# Designing a minibinder against very short patch repair endonuclease

Our target is very short patch repair endonuclease from Gammaproteobacteria.

Target sequence: MDKESARSRNMKAIKNRDTKPEMQIRRALHAHGFRYRLSPPTIPGKPDLWLPAYHAAIFINGCFWHAHGCSLFRFPINNSEFWVPKLTGNATRDLQTYRTLYIKKIRTLVIWECALKGKHGISDILITTLIATWLKADQSCGFITCDGLTSGDTPDLKGMIGIIHTENQTNYLKS

Starting binder: SLAIRLARLFHLLYRQNKRALDRAEERVRKSGKSEEEQERIIEELREGFEAEDREMAEKVMRYL

This is the structural model for those sequences.
């Protein structure tokens, strides 16, 4: 008797949403004929993907490590004196990286992990369409979350980076 | 640009369709049908949602 029932097939489809975001994006781009290079050494910030035809770098950012201000991220309560500066420092470094790329006229797209993972993640087909749309546009910067694509002309576009300043950190540490 | 606005519209329609799918799945799970029958119906609902998703993507991609 085949143990793979409709329920089992449905559970396998749900588990595919847990695929590492970088692998998911690479598969989607390849399936649609986009050519990319992995982590070219000449591109500042070591982007996850480099697309020479579009002069574009793609960063696939984990929401925890980059302090993404989304509903899925919270600063750890335990050992916050270590974590808050570390995570906000990562976001500050991200901004410096994107500004460097901007000065070098390299286009930058940030894809946040929350766009792809869990209940709020969007489909592979939708994420591919959003990336393709941005690649074929002429704007310098953009980011993708579960709320879709936002484009802009500079890396100061709100949503490109995570939390740099926290009111809770100030209140706890200074009071 | 017009292409970005079209992709944003696709995303909005995706979210609307996803909410409708979630509500339909909830109704099936509360229906009193067997678990086997529920899963079969839910699979059919999801297949229809994915087909619509693909059709919308194809329209946007042809524009690009």
């Amino acid at each position: 008797m085949d143990k793979e029932s409709a329920r089992s097939r449905n559970m396998k489809a749900i588990k595919n949403r847990d695929t590492k975001p970088e692998m998911q994006i690479r598969r989607a781009l390849h399936a649609h004929g986009f050519r990319y290079r992995l982590s070219p050494p000449t591109i500042p910030g070591k982007p996850d993907l480099w697309l020479p035809a579009y002069h574009a770098a793609i960063f696939i950012n984990g929401c925890f490590w980059h302090a993404h201000g989304c509903s899925l991220f919270r600063f750890p309560i335990n050992n916050s004196e270590f974590w808050v500066p570390k995570l906000t420092g990562n976001a500050t470094r991200d901004l410096q990286t994107y500004r460097t790329l901007y000065i070098k006229k390299i286009r930058t797209l940030v894809i946040w992990e929350c766009a792809l993972k869990g209940k709020h993640g969007i489909s592979d087909i939708l994420i591919t369409t959003l990336i393709a749309t941005w690649l074929k546009a002429d704007q310098s910067c953009g980011f993708i979350t579960c709320d879709g694509l936002t484009s802009g002309d500079t890396p100061d576009l709100k949503g490109m980076i995570g939390i740099i300043h926290t009111e809770n950190q100030t209140n706890y540490l200074k009071s | 640009s017009l292409a970005i606005r079209l992709a944003r519209l696709f995303h909005l329609l995706y979210r609307q369709n996803k909410r409708a799918l979630d509500r339909a799945e909830e109704r099936v799970r509360k229906s009193g049908k067997s678990e086997e029958e529920q899963e079969r119906i839910i699979e059919e609902l999801r297949e229809g949602f994915e087909a619509e998703d693909r059709e919308m993507a194809e329209k946007v991609m042809r524009y690009l």

Every structure and outcome we discuss is computed rather than measured.

## 1. R15M, D53L, R54K

We begin with the binder's Arg15, which forms a salt bridge with the target's Asp147. Its Asp53 hydrogen-bonds to target Ser123, and its Arg54 rests on target Ile125. Together, R15M, D53L and R54K render the binder less potent in prediction. Leu53 and Lys54 both touch Ile125, but Met15 finds no lasting partner. Giving up the polar links may be the cost, though we cannot separate the mutations.

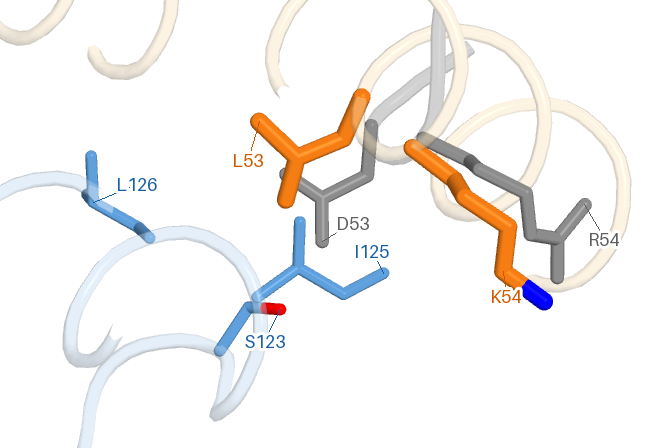
D53L and R54K near target Ser123, Ile125 and Leu126, with old side chains gray, new ones orange and target residues blue. Dashes in these pictures mark polar contacts in a single prediction; a bond that most other predictions lack is treated as absent in the text.

## 2. H11R, A57R, M61E

The binder's His11 sits against target Leu126 and hydrogen-bonds to the target backbone from Cys146 to Gly148. Ala57 touches target Ile125, and Met61 target Thr129 and Ala132. Predicted affinity for this mutant is severely compromised. No reliable binding arrangement emerges, so we can only suspect that these largely nonpolar sites reject the added charges.

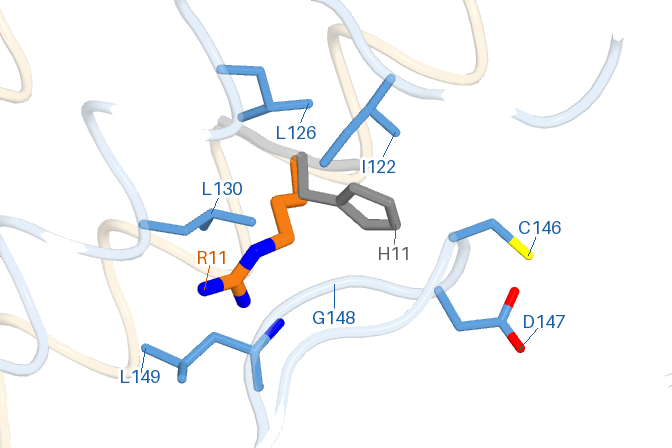
H11R, laid onto the earlier design's pose, near target Leu126 and Cys146 to Leu149.

## 3. R8K, F10I, R46N, V60I

Here the binder's Arg8 hydrogen-bonds to the backbone of target Leu149. Phe10 lies on target Leu126 and Thr129, Val60 meets Thr129, and Arg46 has no regular partner. With these mutations, the binder is predicted to bind more loosely. Ile60 keeps its contact, but Lys8 lets go, Ile10 reaches only Leu126, and the Arg15 salt bridge disappears. Thinner coverage at position 10 may contribute.

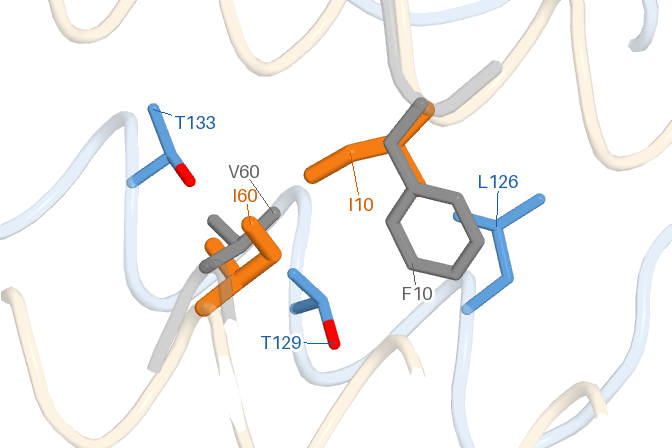
F10I and V60I beside target Leu126, Thr129 and Thr133.

## 4. I4M, R8L, H11Q, V28I

The binder's Ile4 only grazes the target around Thr133, Arg8 and His11 hold the target backbone as we have seen, and Val28 makes no lasting contact. These mutations render the binder more potent in the model, and this mutant becomes the current lead.

Met4 settles onto target Thr133 and Leu149. Leu8 merely brushes Leu149, but Gln11 takes over the hydrogen bond to that residue's backbone and packs against target Leu130 and Gly148. Methionine's reach and glutamine's amide plausibly suit this stretch, although neither is tested alone.

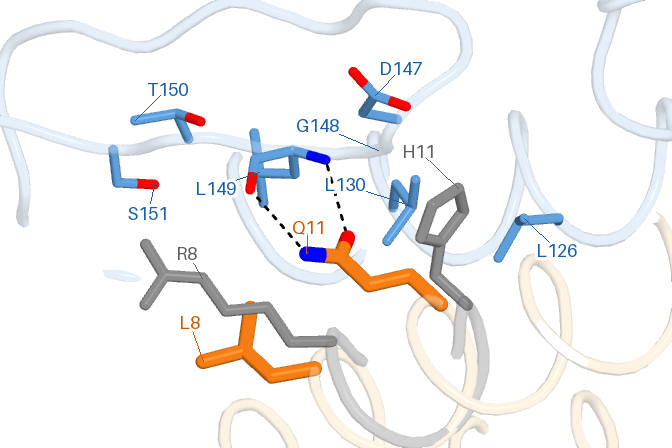
H11Q and R8L near target Leu126, Leu130 and Asp147 to Ser151.

## 5. R15K

In the current lead, Arg15 leans on target Asp147 and hydrogen-bonds to its backbone. Predicted affinity for R15K is improved, and we carry it forward. Lys15 forms a salt bridge with Asp147, while the binder's Lys18 gains a hydrogen bond to the backbone of target Gly121. Since the positive charge is unchanged, the shorter lysine probably just places it better.

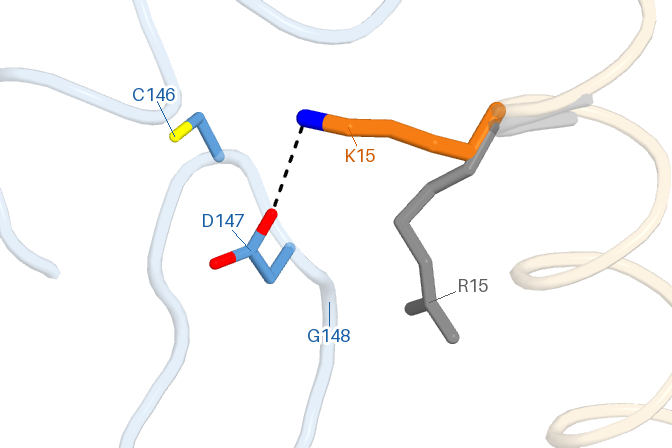
R15K beside target Cys146, Asp147 and Gly148.

## 6. A7N, F10H, L64I

Now the binder's Ala7 touches target Thr133, Phe10 spans target Ile125, Leu126 and Thr129, and Leu64 lies along target Ala132, Thr133 and Lys136. Once these mutations are in, the binder is expected to bind much more loosely. Asn7 and His10 add hydrogen bonds to target Thr129, and Ile64 keeps its neighbours, but the binder shifts and Met4 loses its packing. New hydrogen bonds apparently cannot make up for a disturbed nonpolar fit.

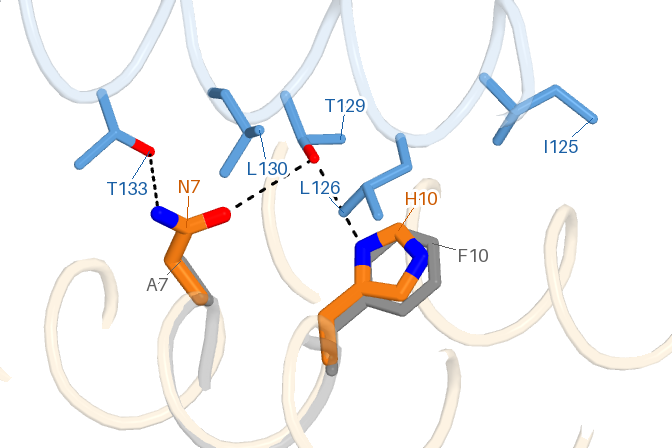
F10H and A7N near target Leu126, Thr129 and Thr133, with the old binder laid onto the new pose.

## 7. F10M

What if we change only the binder's Phe10, the ring over target Ile125, Leu126 and Thr129? F10M renders the binder far less potent in prediction. Met10 keeps Leu126 and Thr129 but trades Ile125 for Leu130, and the binder's Tyr14 loses its hold on target Ser123. Being hydrophobic seems insufficient here; the broad, rigid shape of the ring probably matters too.

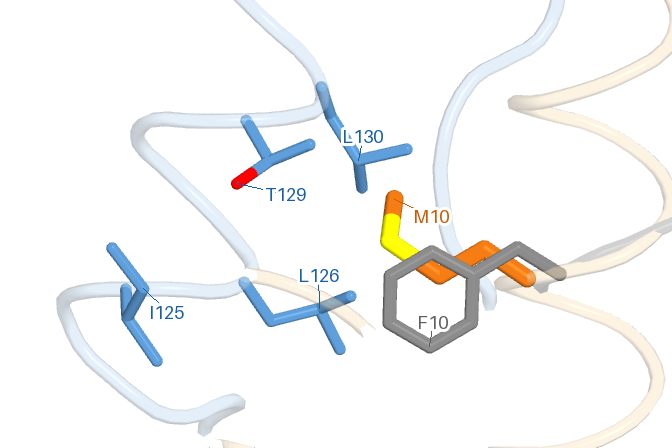
F10M among target Ile125, Leu126, Thr129 and Leu130.

## 8. M4F, A7G, K15R, R54P

The binder's Met4 and Ala7 share target Thr133, Lys15 pairs with target Asp147, and Arg54 touches target Ile125. Computed affinity for this mutant falls steeply, and the model cannot place it with confidence. Glycine and especially proline tend to destabilize helices, so the scaffold may suffer. K15R also reverses an earlier gain.

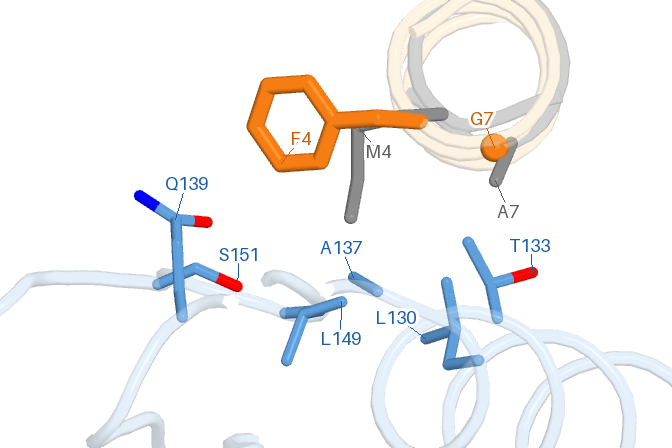
M4F and A7G, laid onto the earlier design's pose, near target Leu130, Thr133 and Leu149.

## 9. E52G

The binder's Glu52, in the second helix, has no regular target partner. With E52G, the binder is predicted to bind about as before, and the current lead stays. Gly52 is likewise out of contact. Interestingly, the Lys15 salt bridge drops out while small packing contacts appear elsewhere, so that bridge may not be indispensable.

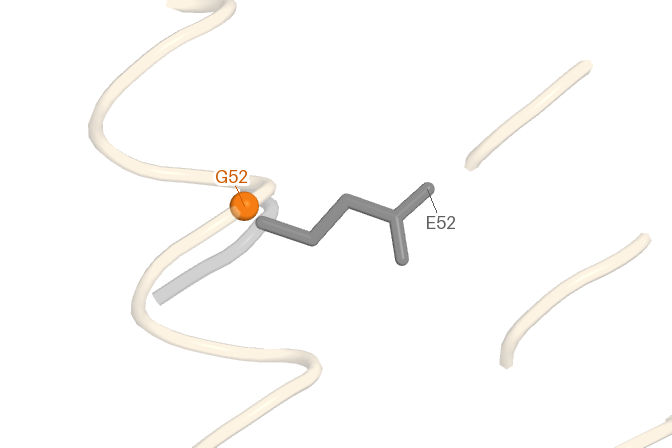
E52G, with no target residue close enough to be drawn.

## 10. L9E, L12A, L45K, R46E

None of the binder's Leu9, Leu12, Leu45 and Arg46 holds on to the target. In prediction, these mutations render the binder neither more nor less potent, and we leave them behind. The replacements stay out of contact too, which likely explains why such different chemistry is tolerated.

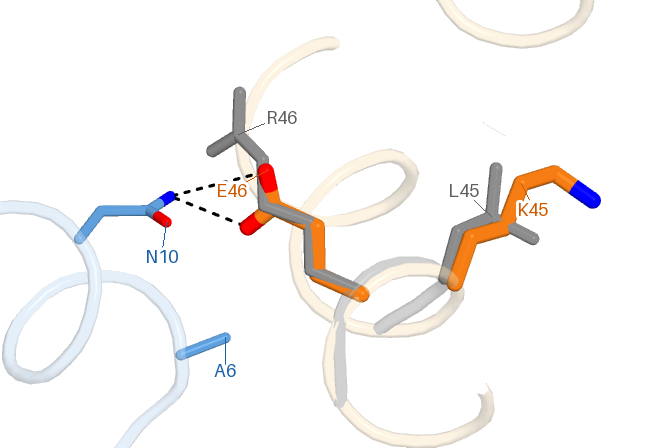
R46E and L45K near target Ala6 and Asn10, with the old binder laid onto the new pose.

## 11. K18Q

The binder's Lys18 hydrogen-bonds to the backbone of target Lys119 and Gly121. Predicted affinity for K18Q is essentially unaltered, so the current lead keeps its lysine. Gln18 maintains no contact, suggesting that these bonds at the rim, where water competes for them, are worth little.

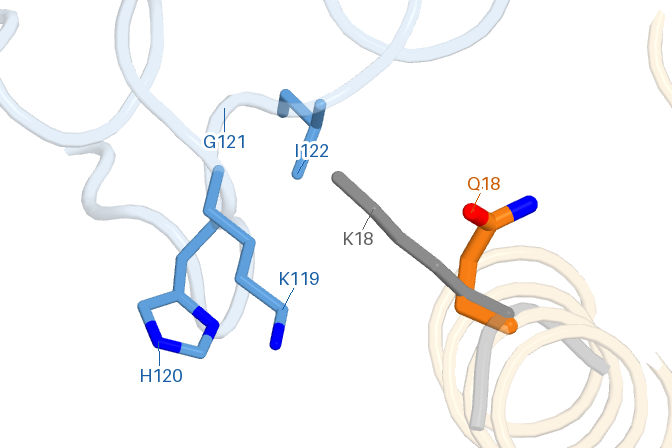
K18Q beside target Lys119, His120, Gly121 and Ile122.

## 12. F10N

We return to the binder's Phe10 and its seat on target Ile125, Leu126 and Thr129. Once F10N is introduced, the binder is expected to bind far more loosely. Asn10 only skims Leu126 and Thr129. A small polar side chain presumably leaves this nonpolar patch poorly covered.

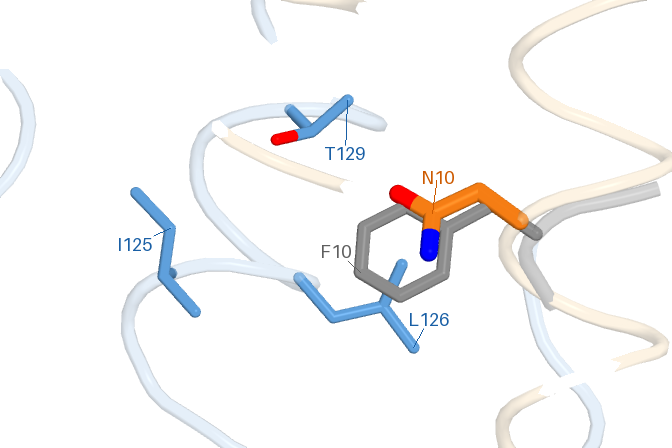
F10N facing target Ile125, Leu126 and Thr129.

## 13. E26D

The binder's Glu26, in the first helix, has no lasting target contact. E26D leaves predicted potency about where it was, and is not kept. Asp26 retains the charge and stays clear of the target, so there is probably little for binding to respond to.

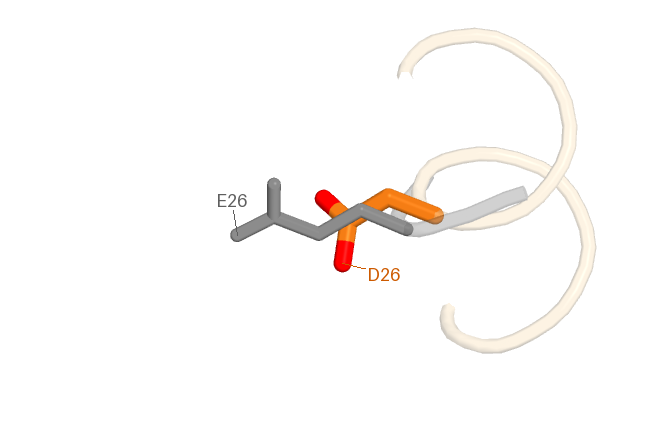
E26D, with no target residue near enough to be shown.

## 14. Q11R, D22M, L64Y

The binder's Gln11 packs against target Leu126 and Gly148 and bonds to the target's Leu149 backbone. Asp22 has no partner, while Leu64 covers target Ala132, Thr133 and Lys136. Modelled affinity for this mutant is badly compromised, with no trustworthy placement. Arginine at position 11 again accompanies a large loss and may not fit there, but the bulky Tyr64 could also be responsible.

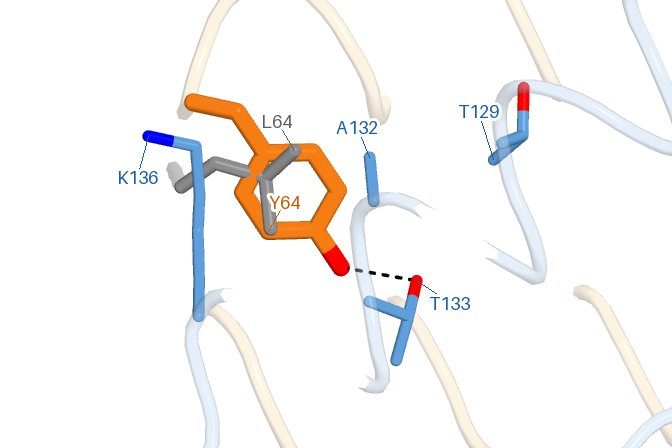
L64Y near target Thr129, Ala132, Thr133 and Lys136.

## 15. L8Y, F10G, Q11A, K15E

Along the binder's first helix, Leu8 brushes target Leu149, Phe10 and Gln11 share target Leu126, and Lys15 pairs with target Asp147. With these mutations, the binder is predicted to bind much more loosely, and its position becomes uncertain. Gly10 and Ala11 strip away the ring and the amide, while Glu15 would set one negative charge against another. Any of these could hurt.

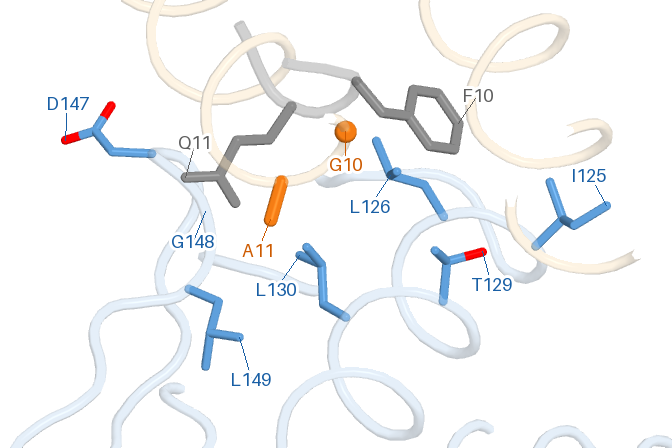
Q11A and F10G near target Leu126, Thr129, Gly148 and Leu149.

## 16. L8Q, F10L, Y14V, L64I

The binder's Tyr14 lies on target Ile122, Ser123 and Leu126, hydrogen-bonding to the Ser123 backbone. Leu8, Phe10 and Leu64 sit as just described. These mutations render the binder far less potent in the model. Ile64 keeps its contacts, but Gln8 has none, Leu10 misses target Ile125, and Val14 retains only Leu126. Shrinking both aromatic residues is the likeliest explanation.

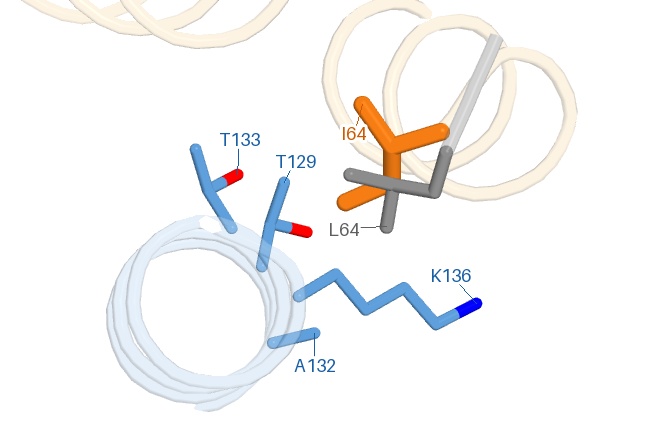
L64I beside target Thr129, Ala132, Thr133 and Lys136.

## 17. F10N, Q11M, Y14S, M61H

The binder's Phe10, Gln11 and Tyr14 all meet target Leu126, and Met61 rests on target Thr129 and Ala132. Predicted affinity for this mutant drops sharply, and no convincing complex is found. F10N already causes a large loss alone, so we learn little about the other mutations.

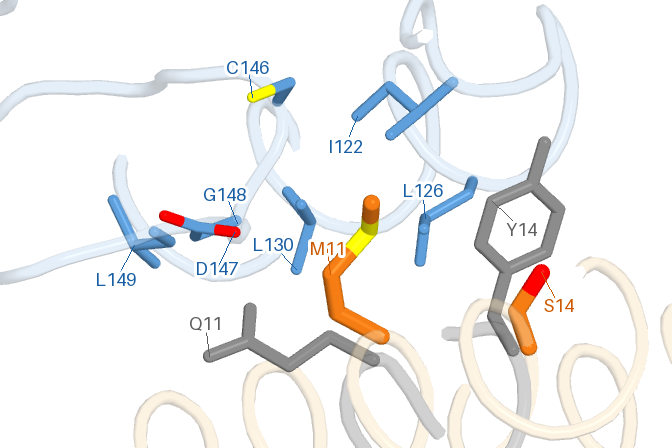
Q11M and Y14S, laid onto the earlier design's pose, near target Ile122, Leu126 and Leu149.

## 18. E50M, D53V, E58A

In the binder's second helix, Asp53 now only grazes target Ser123 and Ile125, while Glu50 and Glu58 have no regular partners. Once these mutations are adopted, the binder is predicted to bind more tightly, and we have a new current lead.

Val53 packs against Ile125, Met50 lightly touches Ser123 and Ile125, and Ala58 stays out of contact. Replacing acids with nonpolar groups beside an isoleucine plausibly helps. Still, no mutation is isolated, and the similar D53L comes with a predicted loss in mutant 1, where Arg15 and Arg54 also change.

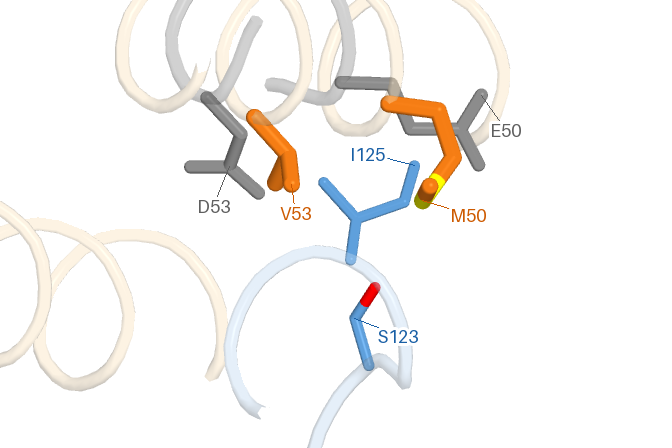
D53V and E50M beside target Ser123 and Ile125.

## 19. K15E, E43Y, M61L, L64S

The binder's Lys15 and Glu43 form salt bridges with target Asp147 and Arg7, respectively. Met61 touches target His32, Thr129 and Ala132, and Leu64 target Ala132 and Thr133. These mutations render the binder far less potent in prediction, with no dependable placement. Removing both charge pairs while shrinking Leu64 probably weakens several parts of the interface at once.

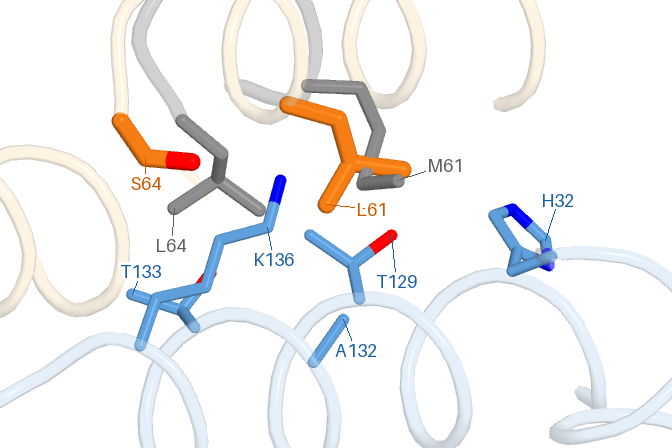
M61L and L64S near target His32, Thr129, Ala132, Thr133 and Lys136.

## What this target wants

Our best design is mutant 18, which carries I4M, R8L, H11Q, R15K, V28I, E50M, D53V and E58A. It is predicted to bind far better than the starting binder, through a confidently modelled interface.

Final sequence: SLAMRLALLFQLLYKQNKRALDRAEERIRKSGKSEEEQERIIEELREGFMAEVREMAAKVMRYL

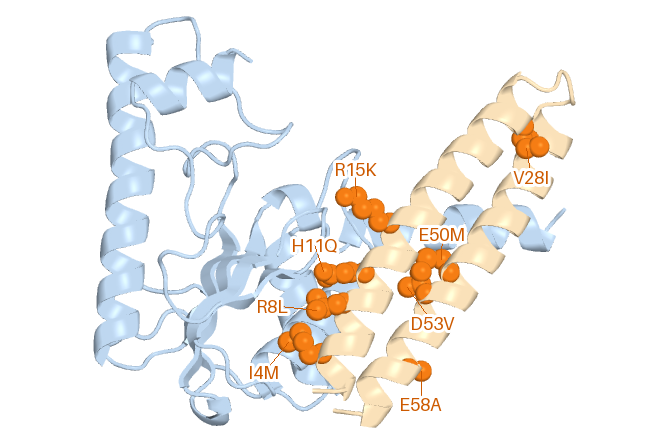
The whole final complex, with the target pale blue, the binder pale orange and side chains that differ from the start as orange spheres.

The predictions favor nonpolar coverage of the target helix from Ile125 to Thr133. The clearest requirement is the binder's Phe10, over target Leu126 and Thr129: both single replacements bring large predicted losses. Around it, the favored design has aromatic Tyr14 by target Ser123, flexible Met4 and small Ala7 on target Thr133, and Val53, Val60, Met61 and Leu64 packing from the other side. The evidence for these comes from contacts and combined mutations, so it is less firm.

For polar contacts, the predictions favor the binder's Gln11 amide against the target's Leu149 backbone, and lysine over arginine at position 15, facing target Asp147. The binder's Glu43 also pairs with target Arg7, though its value is never tested alone.

They argue against replacing Phe10 and, more tentatively, against shrinking Tyr14, arginine at position 11, an acid at 15, and proline or glycine at helical contact positions. The changes tried at binder positions 9, 12, 18, 26, 45, 46 and 52 make little predicted difference.